The starting design is a nanobody that sits against its target, a DUF5655 domain-containing protein, mainly through its CDR1 and CDR3 loops.

Target sequence: MERAKVLSDIAVKVWEAPKLEKEVLDLYRPNSKGKANYTIDDYPFLSPKSSSYVKEIRKLFDALRKEVLAIDEVVVEEHLKRYIAFKAETNFVDVVPQSKRLRLSLNMPFTEIHDPKEMCEDVSNVGRWGNGDVEIGFSDIKELPYIMNLIRQSFERQMTNEDEE

Starting design: QVQLQESGGGLVQAGGSLRLSCAASGSISRNSWFTWYRQAPGKQREWVATMKNNGSTEYASSVEGRFTLSRDNAKNTVYLQMNSLKPEDTAVYYCNLDGLRGDYWGQGTQVTVSS

Predicted complex (target, then binder):
């Protein structure tokens, strides 16, 4: 019963998502007087104030955020027009909230990632948002430990990968 | 680009069965979910059933036990087996493929259940 109700609520939001997603993207335009000042509340699927709010996706993001920030004290969170970046030298993981999942982009070559469960997709020919050639869908909290292993690979590559002179 | 084609709709008497097909052409993300929606005249489009990327299935309470999703990976096709059909199942049925880079919709197939 509760599962069917939750799916019904999600389906209603999914039905409206293409339309609402477009309207929300138009609202994210940067301020012309200076740098954009985005916060977590500017992402409609993450904000309780939004009519497009998805509580389950916000819970996934909060859990992910906690783990990513805990990787190293140098890690900072940046809110951009279309995505949330976690940065050290530059972005090592970018997060695009969606109604059914968090889309993650890792800033590393697809050929270098160790992914025995084959959750990653090679997007080297289609990447448009964020940095890197690796994309993953995160939709189930049970996936978090494995997802974090993939994210740590991107972080460690950025921090230590100086192989050639 | 992905294109979706629904088929298998038609006219059936109450208590009958139909099998809808949603065939996808093109490259499909492994993170994609297949969902069936339906829309009766004058009503909002409603969720019917979803097959997640891991193969798990979920159904609206109004169809659970009567409708079954299945997949043929070789044909890139998802099926909705509809049994014990009722007049209230009359609608246009739409297939949706929702992936990491957006979603795709078919044109719909009409299902009419006569009493």
């Amino acid at each position: 019963m509760e599962r069917a109700k939750v799916l019904s609520d999600i389906a209603v939001k999914v039905w409206e998502a293409p339309k609402l997603e477009k309207e929300v993207l138009d609202l994210y335009r940067p301020n012309s007087k200076g740098k954009a000042n985005y916060t977590i509340d500017d992402y409609p699927f993450l904000s309780p104030k939004s009519s497009s709010y998805v509580k389950e996706i916000r819970k996934l993001f909060d859990a992910l955020r906690k783990e990513v920030l805990a990787i190293d004290e140098v890690v900072v969170e940046e809110h951009l027009k279309r995505y949330i970046a976690f940065k050290a030298e530059t972005n090592f993981v970018d997060v695009v909230p969606q109604s059914k999942r968090l889309r993650l982009s890792l800033n590393m070559p697809f050929t270098e990632i160790h992914d025995p469960k084959e959750m990653c997709e090679d997007v080297s020919n289609v990447g448009r948002w964020g940095n890197g050639d690796v994309e993953i869908g995160f939709s189930d909290i049970k996936e978090l430990p494995y997802i974090m292993n993939l994210i740590r690979q991107s972080f460690e590559r950025q921090m230590t990968n100086e192989d050639e002179e | 680009q992905v294109q979706l084609q629904e088929s298998g709709g038609g006219l059936v008497q109450a208590g009958g069965s139909l099998r809808l097909s949603c065939a996808a052409s093109g490259s499909i993300s492994r993170n994609s979910w297949f969902t069936w929606y339906r829309q009766a005249p004058g009503k909002q489009r409603e969720w019917v059933a979803t097959m997640k990327n891991n193969g798990s299935t979920e159904y609206a309470s109004s169809v659970e036990g009567r409708f079954t999703l299945s997949r043929d990976n070789a044909k890139n096709t998802v099926y909705l087996q509809m049994n014990s059909l009722k007049p209230e199942d009359t609608a246009v049925y739409y297939c949706n493929l929702d992936g990491l880079r957006g979603d795709y919709w078919g044109q719909g197939t009409q299902v009419t259940v006569s009493s």

Residues are numbered sequentially along each chain, without an antibody scheme. All structures here are computed, so every effect on binding is a prediction rather than a measurement.

In CDR3, binder Asp98 forms salt bridges with target Lys100 and Arg101, binder Leu100 rests against target Arg101, Arg103 and Ile136, and the binder's own Arg101 pairs with target Glu135. CDR1 gathers around target Glu121, while the framework leans on target Leu7, Ala11 and Trp15. Each variant carries mutations in the binder and is compared with the template, the best design so far.

What does Arg101→Val do to the starting design?

Prediction: The variant is far less likely to bind, by the model. The arginine lies against target Val126 and forms a salt bridge with Glu135, despite the like charge of target Arg103 nearby. With valine, no reliable pose emerges, plausibly because a short, neutral side chain cannot replace that bridge.

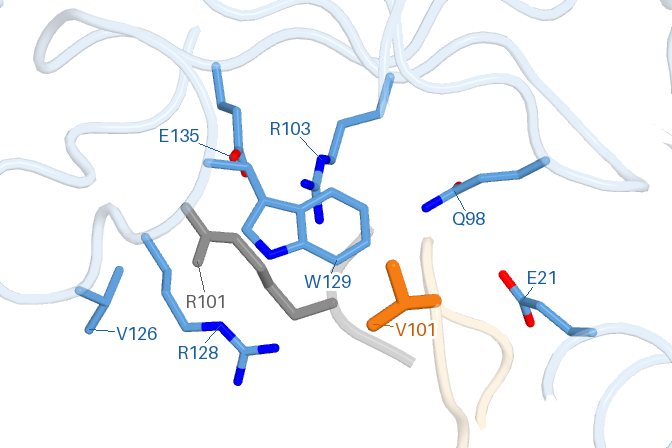
Arg101→Val is overlaid on the template's pose near target Val126 and Glu135, with the old side chain gray, the new one orange and target residues blue. Here and below, any dashes link polar atoms that lie close in one sampled model; the text follows the consensus of the predictions, so the two can differ.

How does Leu100→Phe fare?

Prediction: By the model, this variant is less likely to bind. Besides packing its side chain, leucine makes backbone hydrogen bonds to target Gln98 and Arg103. The variant cannot be placed with confidence. Phenylalanine is also hydrophobic, so the trouble may be the shape of its broad, rigid ring.

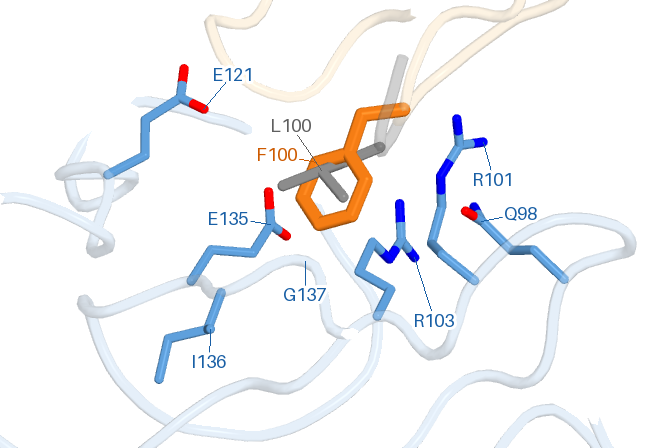
Leu100→Phe is shown among target Gln98, Arg101, Arg103 and Ile136.

What follows from combining Ser29→Asp, Asn31→Gln, Glu58→Val and Arg101→Trp?

Prediction: The model rates the combination less likely to bind, and its pose is uncertain. In the template, binder Ser29 and Asn31 hydrogen-bond to target Glu121, while binder Glu58 and Arg101 pair with target Arg3 and Glu135, respectively. Removing those charge pairs or placing an acid beside Glu121 could hurt, but no single mutation can be blamed.

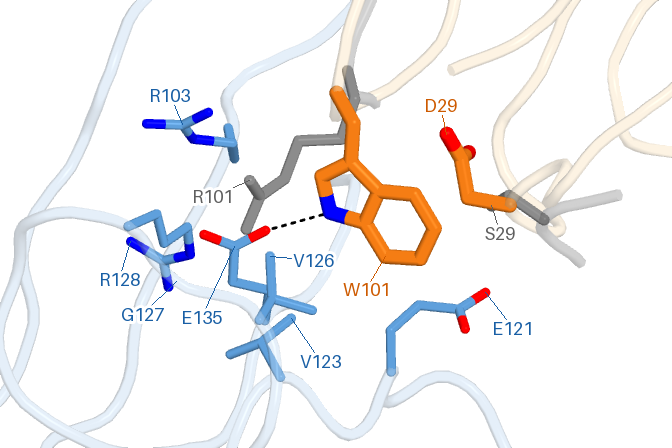
Arg101→Trp and Ser29→Asp appear with target Glu121, Val126 and Glu135.

What is the effect of Asn31→Lys?

Prediction: The variant is about as likely to bind, by the model, and is not kept. Asparagine hydrogen-bonds to target Glu121 and the backbone of Gly137. In a shifted pose, lysine instead bonds to target Arg101 and Ser139 and forms a salt bridge with Glu143. The exchange appears roughly even.

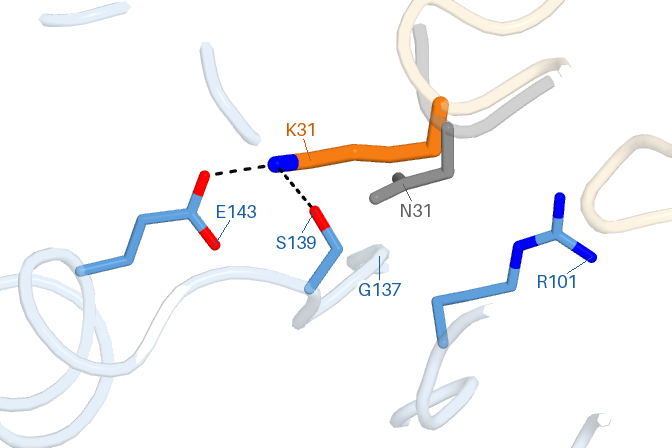
Asn31→Lys is drawn in the variant's pose with target Arg101, Gly137, Ser139 and Glu143.

How does Leu100→Lys compare with the template?

Prediction: It is far less likely to bind, according to the model, which finds no dependable pose. Leucine packs against target Arg101, Arg103 and Ile136. Lysine would bring a positive charge beside those arginines, so repulsion probably adds to a poorer fit.

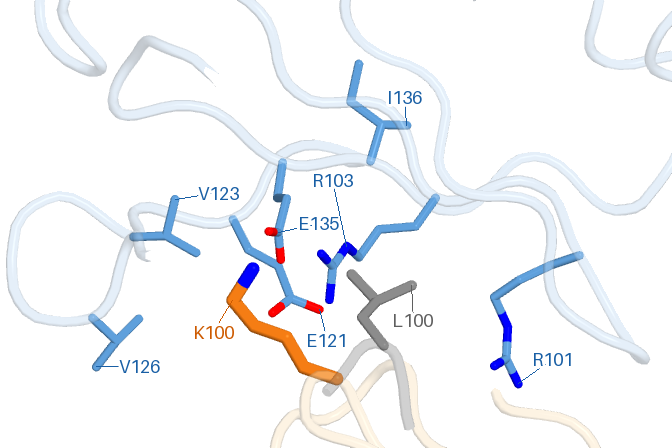
Leu100→Lys is overlaid on the template's pose beside target Arg101, Arg103 and Ile136.

What happens with Gly99→Glu?

Prediction: The modelled likelihood of binding is essentially unchanged, and the template stays. Glycine makes a backbone hydrogen bond to target Arg101, which glutamate only grazes despite its opposite charge. The pose shifts, and binder Asn31 trades its hydrogen bonds to target Glu121 for bonding to target Arg101, perhaps offsetting the loss.

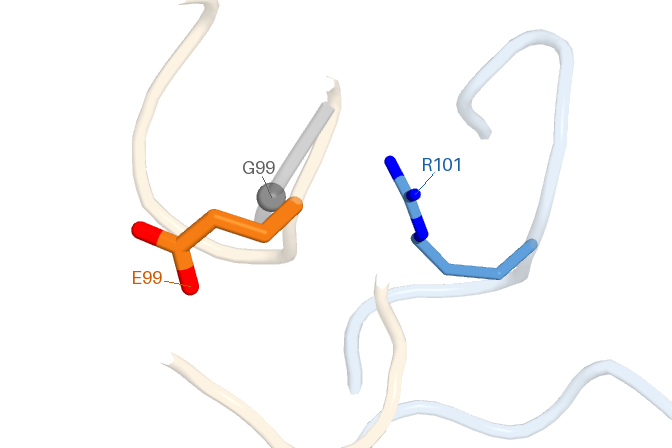
Gly99→Glu is shown beside target Arg101.

Where does Trp33→Ile leave the design?

Prediction: It is more likely to bind, by the model, and becomes the template. Both side chains pack against target Lys100. Binder Trp105 loses its contact with target Trp15, but in CDR2, Lys52 now hydrogen-bonds to the backbone of target Ser139, and Asn54 to target Asp140 and Glu143. The smaller side chain may let this loop settle closer.

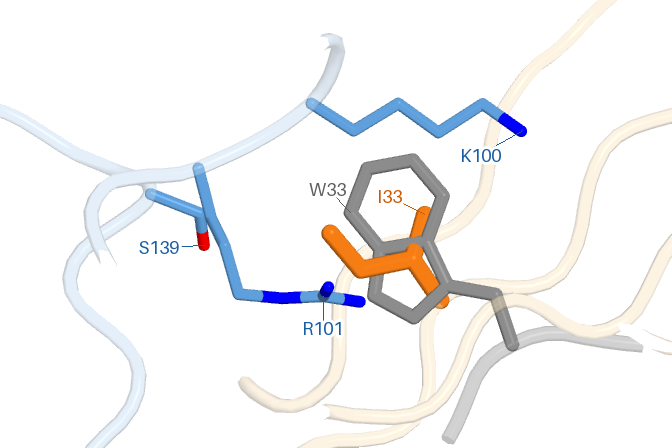
Trp33→Ile appears with target Lys100, Arg101 and Ser139.

What does Asp98→Phe do to this template?

Prediction: The model finds the variant far less likely to bind. Phenylalanine packs against target Gln98, Lys100 and Arg101 and keeps the backbone hydrogen bond to that arginine. Aspartate's salt bridges are gone, however, and packing seems a poor substitute at this positively charged loop.

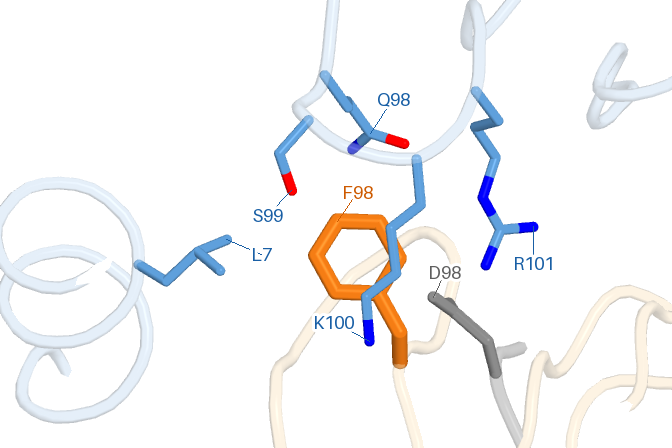
Asp98→Phe is shown against target Gln98, Lys100 and Arg101.

With binder Ile33 in place, how does Arg101→Val fare?

Prediction: Again the variant is far less likely to bind, by the model, and has no trustworthy pose. The arginine's contacts with target Val126 and Glu135 appear to matter even with CDR2 engaged.

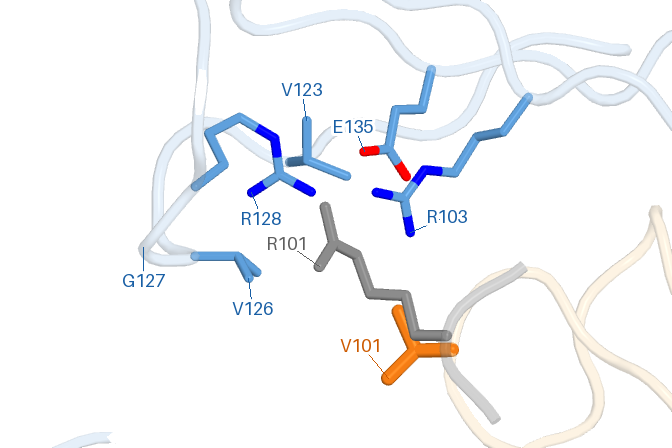
Arg101→Val is overlaid on the template's pose near target Arg103, Val126 and Glu135.

What comes of Lys52→Glu?

Prediction: By the model, the charge reversal leaves the design far less likely to bind, with its placement unresolved. Lysine hydrogen-bonds to the backbone of target Ser139. A glutamate side chain cannot donate such a bond and may be repelled by neighbouring target Asp140.

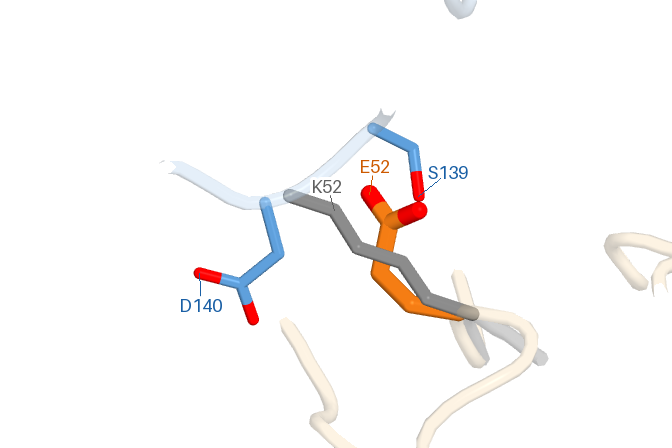
Lys52→Glu is overlaid on the template's pose beside target Ser139 and Asp140.

How do Ser29→Arg, Thr35→Ala, Asp98→Gly and Arg101→Asn act together?

Prediction: This variant is far less likely to bind, by the model, and no convincing pose is found. It removes the side chains that form salt bridges with target Lys100, Arg101 and Glu135, along with the serine that bonds to Glu121 and a threonine that only brushes Lys100. The lost bridges are a likely cause, given the earlier variants, though the effects are not separated here.

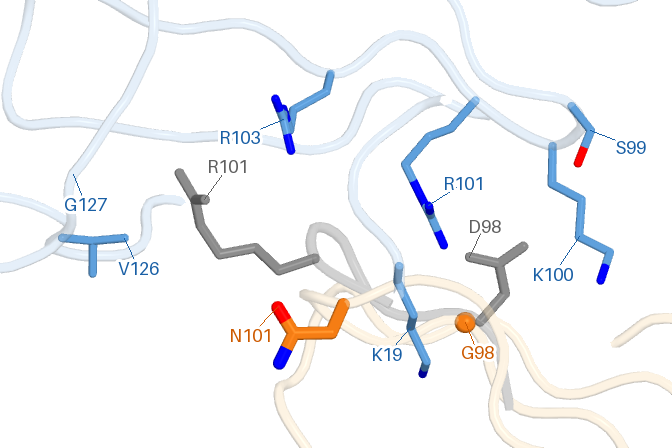
Arg101→Asn and Asp98→Gly are overlaid on the template's pose near target Lys100, Arg101 and Val126.

What does Asn54→Thr change?

Prediction: The model judges the variant more likely to bind, and the mutation is carried forward. Asparagine hydrogen-bonds to target Asp140 and Glu143. Threonine keeps the Asp140 bond and packs against both, while binder Asn53 takes up bonding to Glu143. Its hydroxyl and methyl groups may suit a spot with room for both bonding and packing, even though some CDR1 contacts are lost.

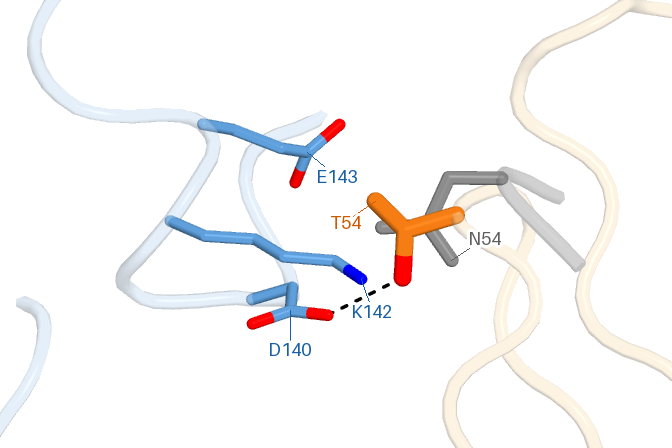
Asn54→Thr appears with target Asp140, Lys142 and Glu143.

How does the design respond to Asn31→Asp?

Prediction: It becomes less likely to bind, by the model. Asparagine here hydrogen-bonds to target Glu121 and the backbones of Met119 and Gly137. Aspartate gains a salt bridge with target Arg101 but loses those bonds, and as the pose shifts, binder Ser29 loses its bond to Glu121. Since lysine is tolerated in the starting design, this position may favor a hydrogen-bond donor.

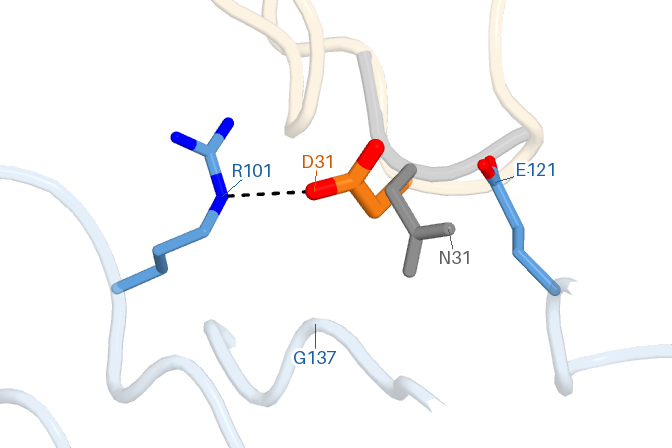
Asn31→Asp is drawn in the variant's pose with target Arg101, Glu121 and Gly137.

What about Phe34→Val?

Prediction: The variant is less likely to bind, in the model's estimate. Neither residue makes steady contact with the target, so direct contacts do not explain this. The pose shifts and binder Asn31 loses its backbone hydrogen bond to target Arg101, suggesting that phenylalanine may support CDR1 from within.

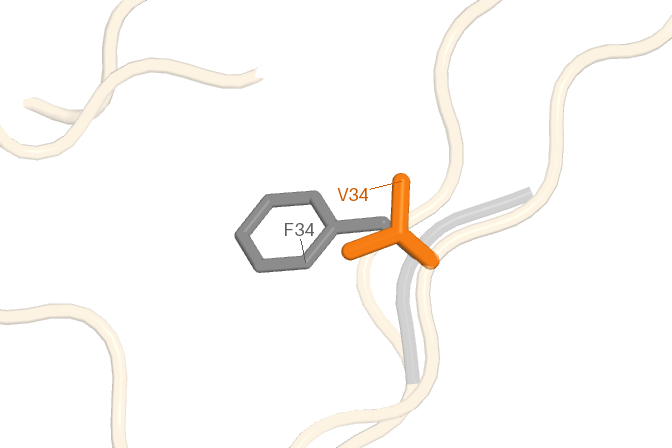
Phe34→Val is drawn in the variant's pose, with no target residue close enough to show.

What is the joint effect of Ile33→Trp, Phe34→Met, Thr54→Asp and Gly102→Asp?

Prediction: Together they make the design less likely to bind, by the model. In a shifted pose, tryptophan adds packing against target Ser139, but binder Lys52 loses its bond there, and Asp54 lacks threonine's contacts with target Asp140 and Glu143. Binder Met34 makes no lasting contact, and Asp102 only skims target Lys22. Repulsion between acids and crowding by tryptophan are both plausible, but neither is isolated.

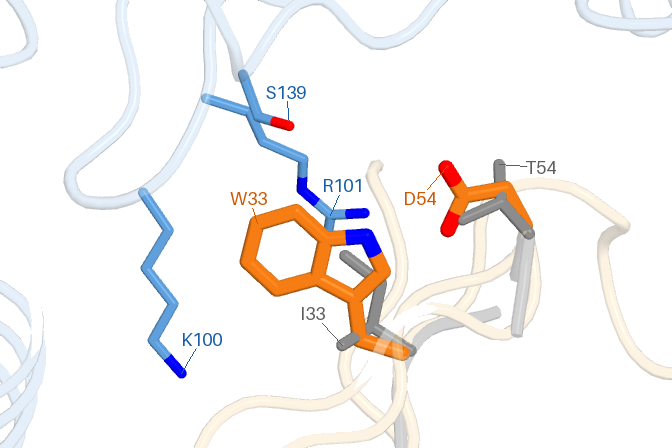
Ile33→Trp and Thr54→Asp are drawn in the variant's pose with target Lys100, Arg101 and Ser139.

What results from Arg30→Leu, Asn53→Pro, Ser56→Tyr and Gly99→Gln?

Prediction: By the model, this variant is more likely to bind, and it becomes the template. Leucine keeps arginine's packing against target Met119 but not Glu118, and glutamine preserves the backbone bond to target Arg101. Proline and tyrosine give up hydrogen bonds to target Ser139, Glu143 and Asp140 for glancing contact, while binder Lys52 gains a salt bridge with target Glu56. That bridge or a stiffer CDR2 may help, but the contacts explain the gain poorly, and no mutation can take sole credit.

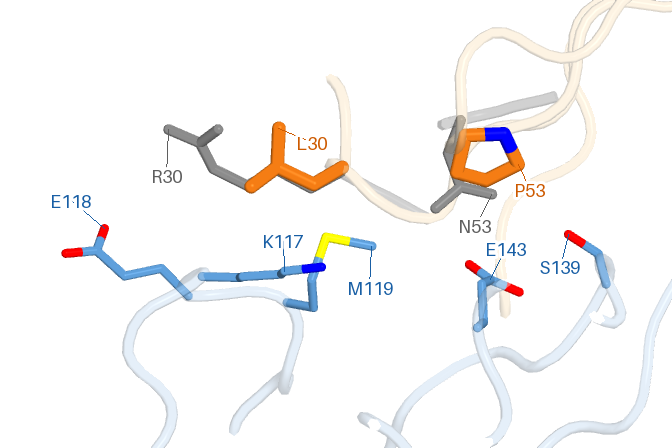
Arg30→Leu and Asn53→Pro are drawn in the variant's pose with target Glu118, Met119, Ser139 and Glu143.

How does Asp98→Phe fare in this setting?

Prediction: The variant is far less likely to bind, by the model. As before, the ring packs against target Gln98, Lys100 and Arg101 but cannot form aspartate's salt bridges. Binder Lys52 also loses its bridge to target Glu56. The repeated result suggests that negative charge matters at position 98.

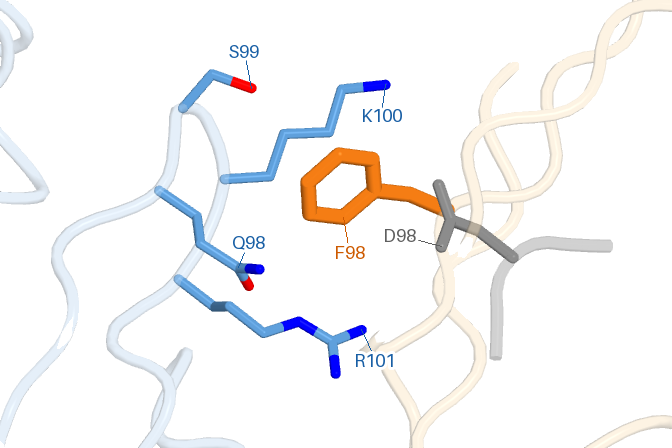
Asp98→Phe appears with target Gln98, Ser99, Lys100 and Arg101.

The best design overall carries Arg30→Leu, Trp33→Ile, Asn53→Pro, Asn54→Thr, Ser56→Tyr and Gly99→Gln. By the model, it is far more likely to bind than the starting design, and its interface is predicted with confidence.

Final design: QVQLQESGGGLVQAGGSLRLSCAASGSISLNSIFTWYRQAPGKQREWVATMKPTGYTEYASSVEGRFTLSRDNAKNTVYLQMNSLKPEDTAVYYCNLDQLRGDYWGQGTQVTVSS

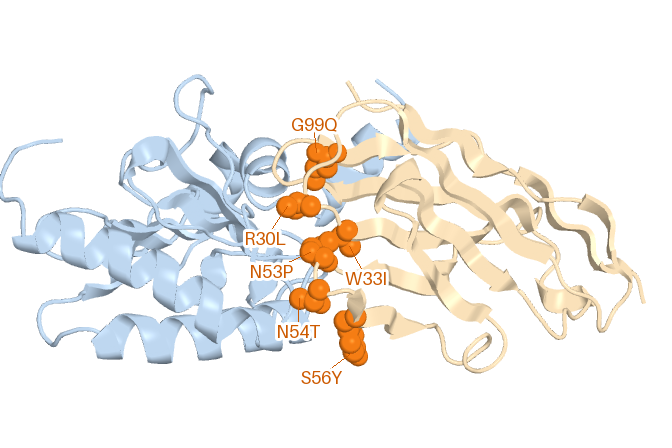
The whole final complex shows the target in pale blue and the binder in pale orange, with side chains that differ from the start as orange spheres.

Against this target, the predictions favor a CDR3 with Asp98 facing target Lys100 and Arg101, an aliphatic Leu100 against target Ile136 and the nearby arginines, and a long, positive Arg101 reaching target Glu135. In CDR1, they favor a hydrogen-bond donor at 31, isoleucine over tryptophan at 33, and keeping Phe34. In CDR2, they favor a positive Lys52 near target Glu56 and Ser139, and a small, neutral Thr54 against target Asp140 and Glu143. Binder Leu30, Pro53, Tyr56 and Gln99 are supported only as a group. The predictions argue against removing the binder's charges at 98 or 101, placing a ring or a positive charge at 100, and introducing an acid at 31, 52 or, less certainly, 54.